Biochemist: The target is an HTH marR-type domain-containing protein: MTSSASDGPSRRHWTFLTNHTHVLLCLTEGTESTVRELARRVDITERAVQMILADLVEEGYVTKTRVGRRNTYTVNPEGRLRHPLESHHTVGDLLAALR

The starting nanobody, numbered sequentially, is: QVQLQESGGGLVQPGSSLRLSCAASGFAFDFLEMHWVRQAPGKGPEWVSIISPGSDYINYATSVKGRFSISRDNPSKTLYLQMNSLRPEDSAVYYCARPKPGLKEVDVHDESHFYRGQGTQVTVSS

Structure prediction before any mutation:
């Protein structure tokens, strides 16, 4: 049994990756990708998810496919990462490391 | 380079079953939704089915619901279409397809939005 216990209520913890990456991960895990479900899984508001999806679609990292009245979202694994420190890697490289 | 190779077609009688396979290479198959599309002689292409990367979202054209089943095996990068209770109107060349990269929105009825293979012929006749 570890003897370490966290002191009192903790502050919000940071994560190594942004919520854009978290949404991308959700889209590739085979879970139905409604805005509501994404918001629940990423633990952010539905409005924040909509803004993230709009960013990803606008920049070519996600493609929206309309099937009947529903949208599905497809990750573009060949898209290069945006930051100069990362730009020799693709979204596919990033997501493979996290699965 | 994207490569899609369909197989498993043939000449069968009405009511028969066939299983189509599509071997994929040259792209990150595991992260992409995949589709089946078919084209009968003298007709435009008809979208048949979609499957999400994890197989948790699947949908079909109404003409095939209840008879066709799409599946995938990500380790082997293979897409399948199980076709049961085949009818003469199912006769077509069947293609597996993936959306082209860089599109903001895919219309499943717009053939220009997809890479597809060379296809496999399915002929259902008595």
């Amino acid at each position: 049994m570890t003897s370490s216990a966290s002191d009192g209520p903790s502050r919000r913890h940071w994560t190594f990756l942004t919520n854009h990456t978290h949404v991308l991960l959700c889209l590739t895990e085979g879970t139905e990708s409604t805005v509501r479900e994404l918001a629940r899984r990423v633990d952010i508001t539905e409005r924040a998810v909509q803004m993230i999806l709009a960013d990803l679609v606008e920049e070519g990292y996600v493609t929206k496919t309309r099937v009947g009245r529903r949208n599905t979202y497809t990750v573009n694994p060949e898209g290069r990462l945006r930051h100069p420190l990362e730009s020799h890697h693709t979204v596919g490289d990033l997501l493979a490391a996290l699965r | 380079q994207v490569q899609l190779q369909e197989s498993g077609g043939g000449l069968v009688q009405p009511g028969s079953s066939l299983r189509l396979s599509c071997a994929a290479s040259g792209f990150a198959f595991d992260f992409l939704e995949m589709h089946w599309v078919r084209q009968a002689p003298g007709k435009g292409p008809e979208w048949v089915s979609i499957i999400s990367p994890g197989s948790d979202y699947i949908n079909y054209a109404t003409s095939v619901k209840g008879r066709f089943s799409i599946s995938r095996d990500n380790p082997s990068k293979t897409l399948y279409l199980q076709m049961n209770s085949l009818r003469p109107e199912d006769s077509a060349v069947y293609y597996c397809a993936r959306p082209k990269p860089g599109l903001k929105e895919v219309d499943v009825h717009d053939e220009s939005h997809f890479y597809r293979g060379q296809g496999t012929q399915v002929t259902v006749s008595s």

Nothing here is measured; all structures and effects on binding are computed predictions.

The first trial changes binder Asp30 to Thr and Val106 to Glu. Asp30 grazes target Arg99, while Val106 rests against target Thr63 and Thr65 and pairs backbones with Lys64 and Arg66. What happens?

Structural biologist: Predicted affinity is much lower, and no reliable pose emerges. Glutamate may suit that snug site poorly, but neither substitution is isolated. The start remains the running best, on which trials build until something beats it.

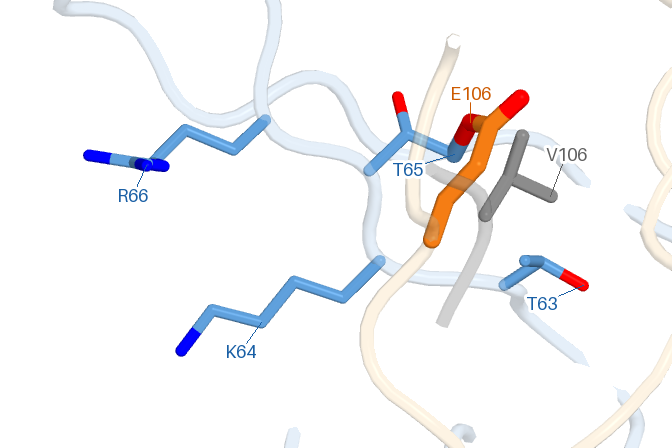
Val106 to Glu beside target Thr63 to Arg66, with the old side chain gray, the new orange and the target blue. Each close-up shows one of several predicted models, with close polar atoms joined by dashes; some don't hold up in repeat predictions, and the text doesn't count them.

Biochemist: What about Glu33 to His with Val106 to Ala? Glu33 hydrogen-bonds to target Thr65, Thr72 and Thr74.

Structural biologist: The modelled interaction gets much stronger, making this the running best. His33 lies against target Thr74, and Ala106 keeps the backbone pairing. Binder Glu105 loses its salt bridge to target Arg66, but binder Asp107 and Val108 now reach that residue, Val108 backbone to backbone. Smaller alanine may let CDR3 pair further along the target strand.

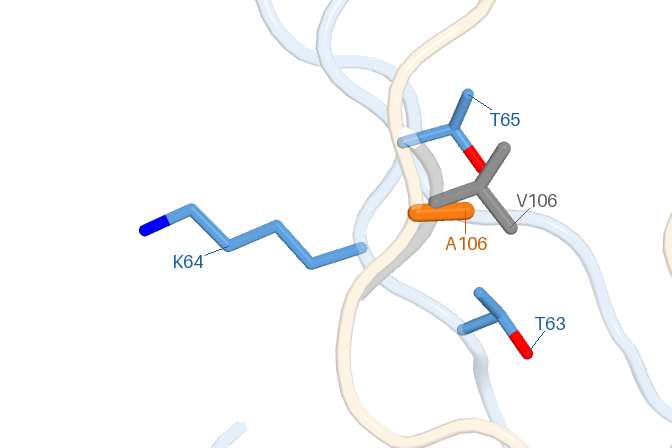
Val106 to Ala beside target Thr63, Lys64 and Thr65.

Biochemist: And Phe31 to Tyr with His33 to Glu? His33 touches target Thr74, and Phe31 sits among target Thr28, Pro77, Gly92, Leu95 and Ala96.

Structural biologist: The predicted effect is negative, although Glu33 recovers its hydrogen bonds and Tyr31 bonds to the backbone of target Ala96. Stripping water from these polar groups may cost more than the bonds repay.

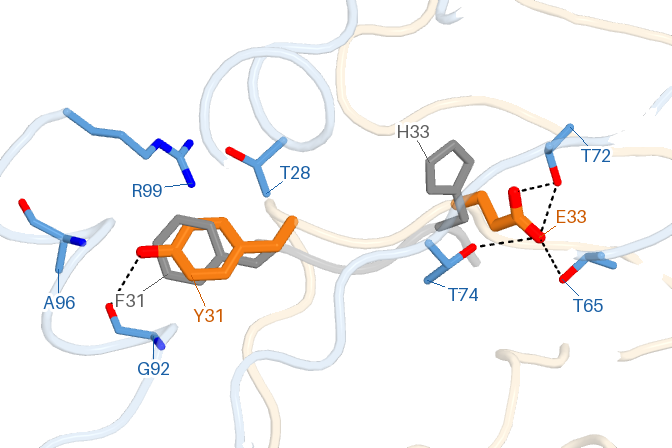
Phe31 to Tyr and His33 to Glu near target Thr65, Thr72, Thr74 and Ala96.

Biochemist: Suppose Phe31 to Tyr comes with Leu103 to Lys, whose backbone already bonds to target Thr63?

Structural biologist: Predicted affinity is lower. Lys103 keeps that bond, and Tyr31 again reaches target Ala96. Tyrosine is common to both setbacks, suggesting that this largely nonpolar pocket disfavors a hydroxyl.

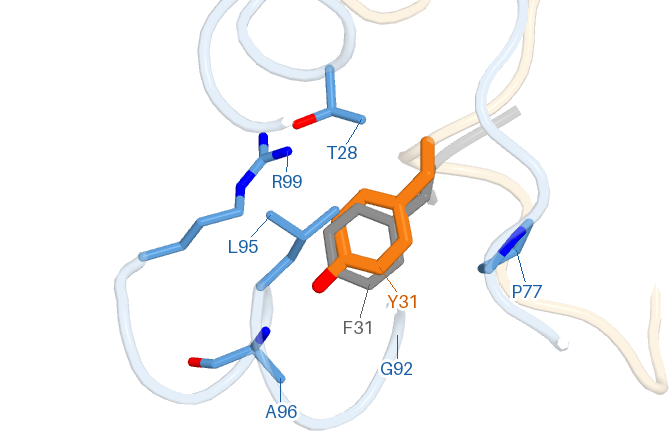
Phe31 to Tyr among target Thr28, Pro77, Leu95 and Ala96.

Biochemist: How about His33 to Thr, beside target Thr74, and Pro101 to Leu? Pro101 only brushes target Asn76 and Glu78.

Structural biologist: The modelled interaction weakens. Leu101 settles against target Asn76, Pro77 and Glu78, but Thr33 scarcely reaches the target, and binder Phe31 loses target Thr28 and Leu95. The added packing may come at CDR1's expense.

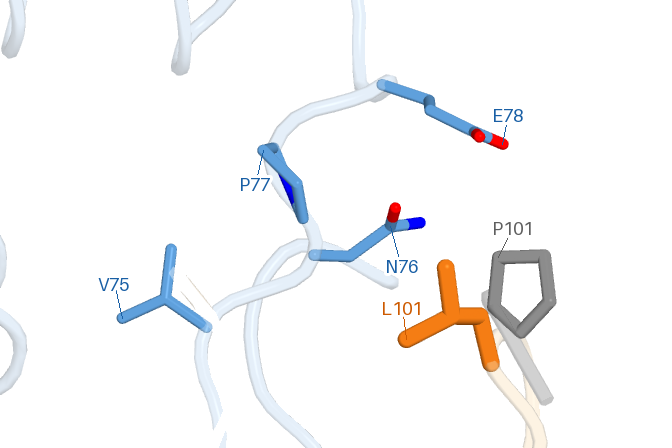
Pro101 to Leu beside target Asn76, Pro77 and Glu78.

Biochemist: What of Lys104 to Gly and Ala106 to Val? Lys104 leans on target Val57 and forms a salt bridge with Glu58; Ala106 touches target Thr65.

Structural biologist: The predicted effect is strongly negative. Gly104 retains only the backbone bond to target Lys64, and binder Asp107 and Val108 let go of target Arg66. Both the missing salt bridge and the shortened pairing plausibly contribute.

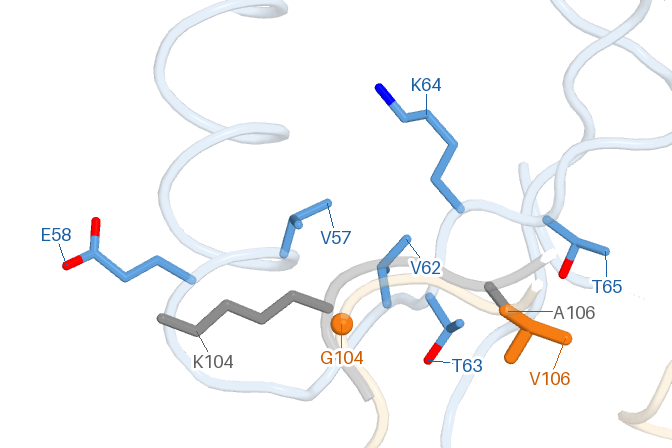
Lys104 to Gly and Ala106 to Val near target Val57, Glu58 and Thr65.

Biochemist: Take Tyr57 to Ser with Val108 to Gln. Tyr57 contacts target Glu32 and Thr72; Val108 pairs with target Arg66 and touches Val67. What follows?

Structural biologist: Lower predicted affinity. Gln108 keeps those contacts and adds a bond to the backbone of target Gly68, but Ser57 hardly meets the target. Losing the ring's packing may outweigh that gain.

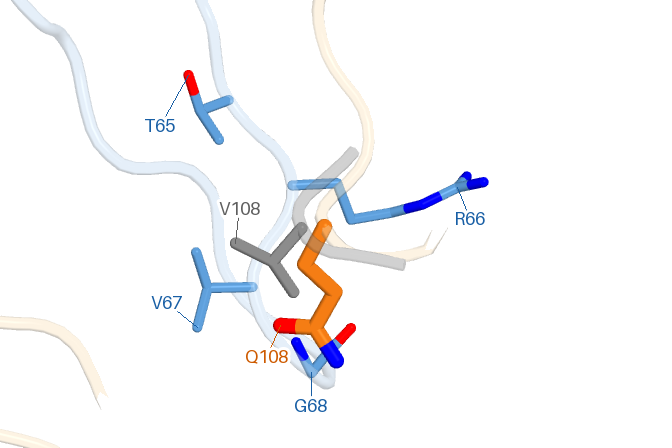
Val108 to Gln beside target Arg66, Val67 and Gly68.

Biochemist: And Leu103 to His with Ala106 to Thr, both bonded through their backbones to the target strand from Thr63 to Arg66?

Structural biologist: The modelled interaction gets weaker, though those bonds persist. Binder His33 and Tyr57 lose their packing against target Thr74 and Thr72, respectively, while other contacts form, so the cause is unclear.

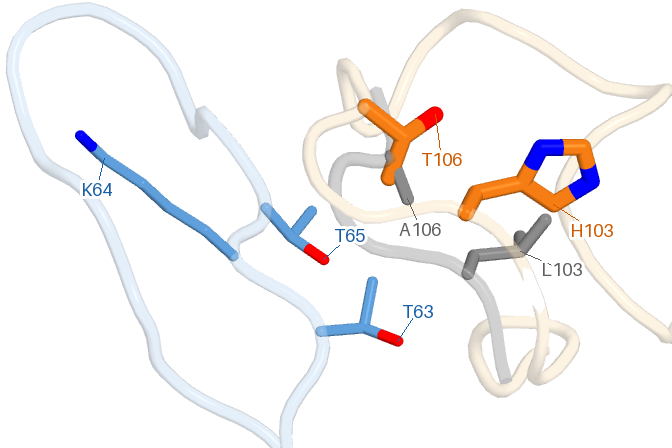
Leu103 to His and Ala106 to Thr along target Thr63, Lys64 and Thr65.

Biochemist: What about Ser52 to Met and Pro101 to Asn? Ser52 skims target Gly30, as Pro101 does target Asn76 and Glu78.

Structural biologist: Predicted affinity is far lower. Neither newcomer makes firm contact, and binder Tyr57 loses target Thr72. Methionine may fit poorly, but the contacts don't explain so large a drop.

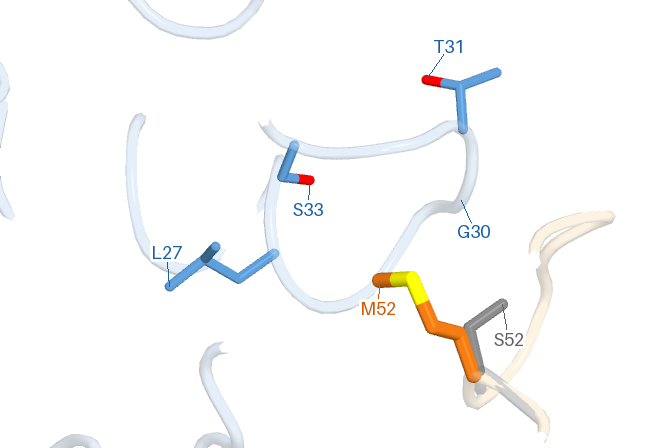
Ser52 to Met near target Leu27, Gly30, Thr31 and Ser33.

Biochemist: And Ser52 to Asn with Asp56 to Gly? Both lie by target Gly30, Asp56 in firmer contact.

Structural biologist: The predicted effect is positive, and both join the running best. Asn52 bonds to the backbone of target Glu29, while binder Gly56 and Gly54 pair backbones with target Gly30 and Thr28, respectively. A short amide and a flexible glycine probably help CDR2 fit this loop, and removing a negative charge near target glutamates could help too.

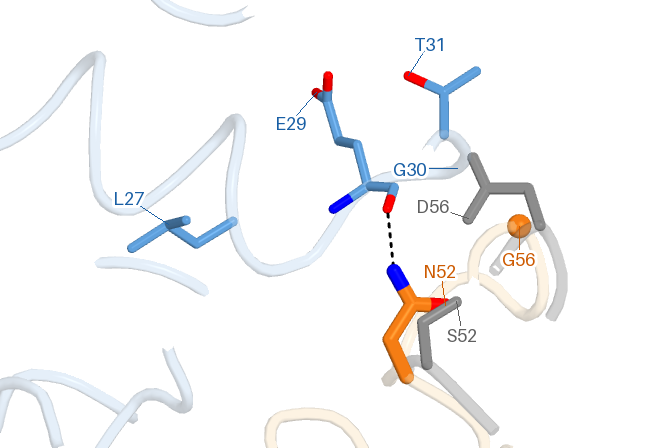
Ser52 to Asn and Asp56 to Gly beside target Glu29, Gly30 and Thr31.

Biochemist: How do Gly56 to Asp and Val108 to Pro fare? The old residues pair backbones with target Gly30 and Arg66, respectively.

Structural biologist: The modelled interaction is weaker. Asp56 bonds to target Thr31 and Pro108 touches target Thr65, but both original pairings vanish. Proline has no backbone NH to donate, which likely interrupts the strand pairing.

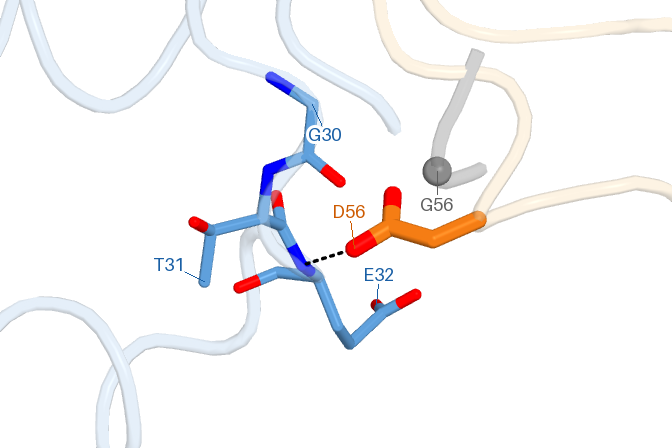
Gly56 to Asp beside target Gly30, Thr31 and Glu32.

Biochemist: What about Phe31 to Thr, in the pocket by target Pro77, and Asn52 to Ala, at the bond to target Glu29?

Structural biologist: Predicted affinity falls sharply. Thr31 only skirts the pocket, and Ala52 cannot make the side-chain bond. Either loss could matter.

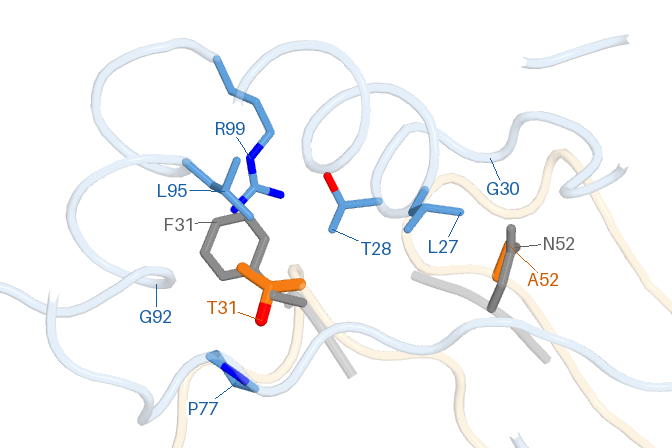
Phe31 to Thr and Asn52 to Ala near target Gly30, Pro77 and Leu95.

Biochemist: And Gly54 to Tyr with Ser55 to Tyr? Gly54 pairs with target Thr28; Ser55 brushes target Gly30.

Structural biologist: The modelled interaction gets much weaker. Tyr54 trades that pairing for contact with target Arg99, and Tyr55 finds no lasting partner. Bulky rings may distort this CDR2 turn.

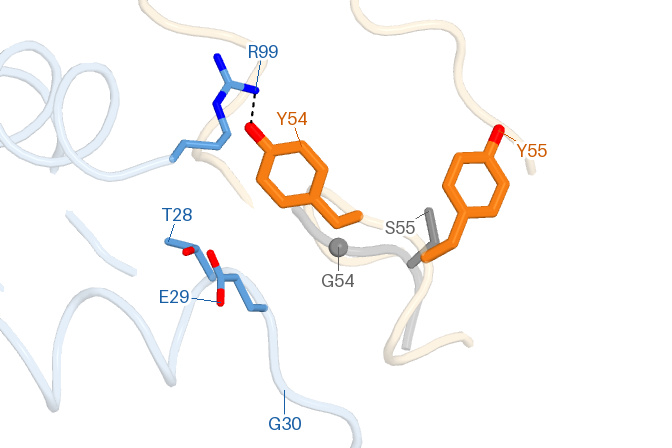
Gly54 to Tyr and Ser55 to Tyr near target Thr28, Gly30 and Arg99.

Biochemist: Consider Asn52 to Gln and Pro53 to Val. Asn52 bonds to target Glu29, and Pro53 rests on target Thr28. What changes?

Structural biologist: There is a large negative predicted effect. Val53 still touches target Thr28, but Gln52 loses the hydrogen bond, as does binder Gly54. Amide reach, proline's rigidity or both may matter.

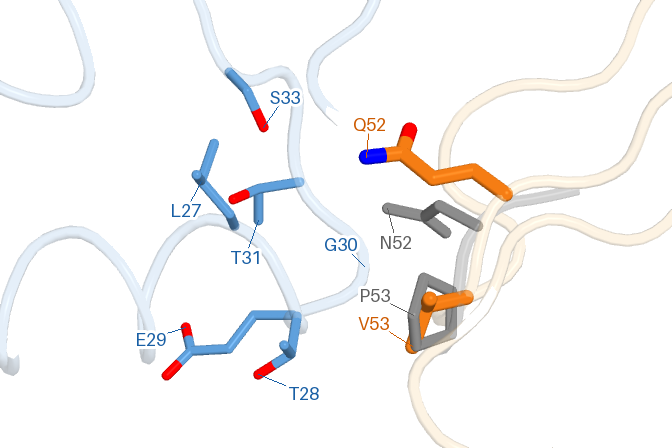
Asn52 to Gln and Pro53 to Val beside target Leu27, Thr28 and Glu29.

Biochemist: What of Pro101 to Tyr and Glu105 to Asn? Pro101 grazes target Asn76 and Glu78, and Glu105 target Thr63 and Lys64.

Structural biologist: Predicted affinity is much lower. Asn105 stays peripheral. Tyr101 covers target Asn76 to Glu78, but binder Leu32, His33 and Asn59 lose packing. Like leucine here, tyrosine may unsettle contacts elsewhere.

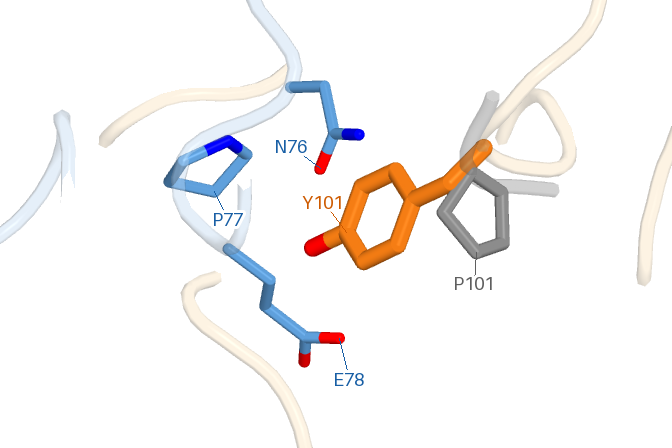
Pro101 to Tyr beside target Asn76, Pro77 and Glu78.

Biochemist: And Asp30 to Gln with Asn52 to Arg? Asp30 now forms a salt bridge with target Arg99, while Asn52 holds target Glu29.

Structural biologist: The predicted effect is negative. Arg52 bonds to target Leu27, Glu29 and Ser33, but Gln30 loses steady contact and binder Gly54 its pairing. The extra bonds may not repay the lost Arg99 salt bridge.

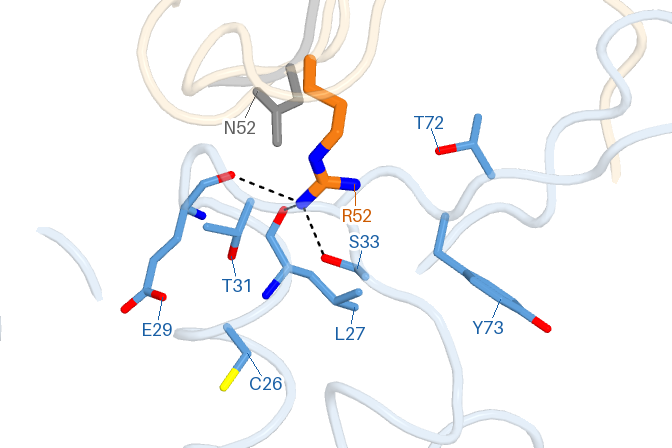
Asn52 to Arg near target Leu27, Glu29 and Ser33.

Biochemist: How about Tyr57 to Thr and Asn59 to Tyr? Tyr57 lies against target Glu32 and Thr72, and Asn59 against target Val67.

Structural biologist: Predicted affinity is higher, and both are kept. Thr57 bonds to the backbone of target Glu32, which serine does not, and Tyr59 spans target Val67 and Arg70. Binder Gly56 gains a bond to target Thr31, and binder Asp107 a salt bridge to target Arg66. Together these apparently outweigh losing binder Gly54's pairing.

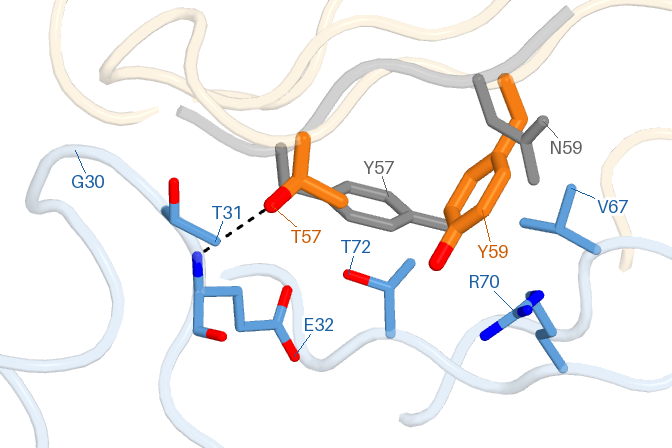
Tyr57 to Thr and Asn59 to Tyr near target Glu32, Val67 and Arg70.

Biochemist: Which design is best overall?

Structural biologist: That one, with far higher predicted affinity than the start. It carries His33, Asn52, Gly56, Thr57, Tyr59 and Ala106: QVQLQESGGGLVQPGSSLRLSCAASGFAFDFLHMHWVRQAPGKGPEWVSIINPGSGTIYYATSVKGRFSISRDNPSKTLYLQMNSLRPEDSAVYYCARPKPGLKEADVHDESHFYRGQGTQVTVSS

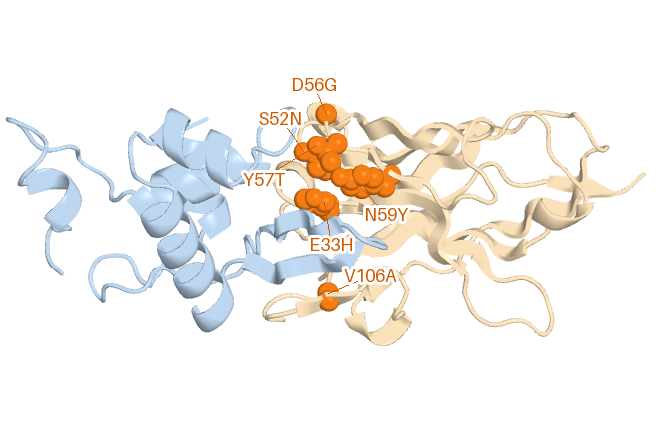
The final complex, target pale blue and binder pale orange, with side chains that differ from the start as orange spheres.

Biochemist: So what does this target want from a binder?

Structural biologist: The substitutions come in pairs, so individual preferences are inferences. In CDR1, the predictions favor nonpolar Phe31 in the pocket by target Pro77 and Leu95, His33 against target Thr74, and acidic Asp30 opposite target Arg99.

In CDR2, they favor compact Asn52, Gly56 and Thr57 bonding to the backbone of target Glu29 to Glu32, with aromatic Tyr59 over target Val67 and Arg70. In CDR3, they favor backbone pairing with target Lys64 and Arg66, supported by small Ala106, with basic Lys104 facing target Glu58 and acidic Asp107 facing target Arg66.

They argue against polar residues at binder position 31, rings at 54 and 55, replacing Pro101, larger side chains at 106 and proline at 108. New contacts often fail to raise predicted affinity when established ones give way.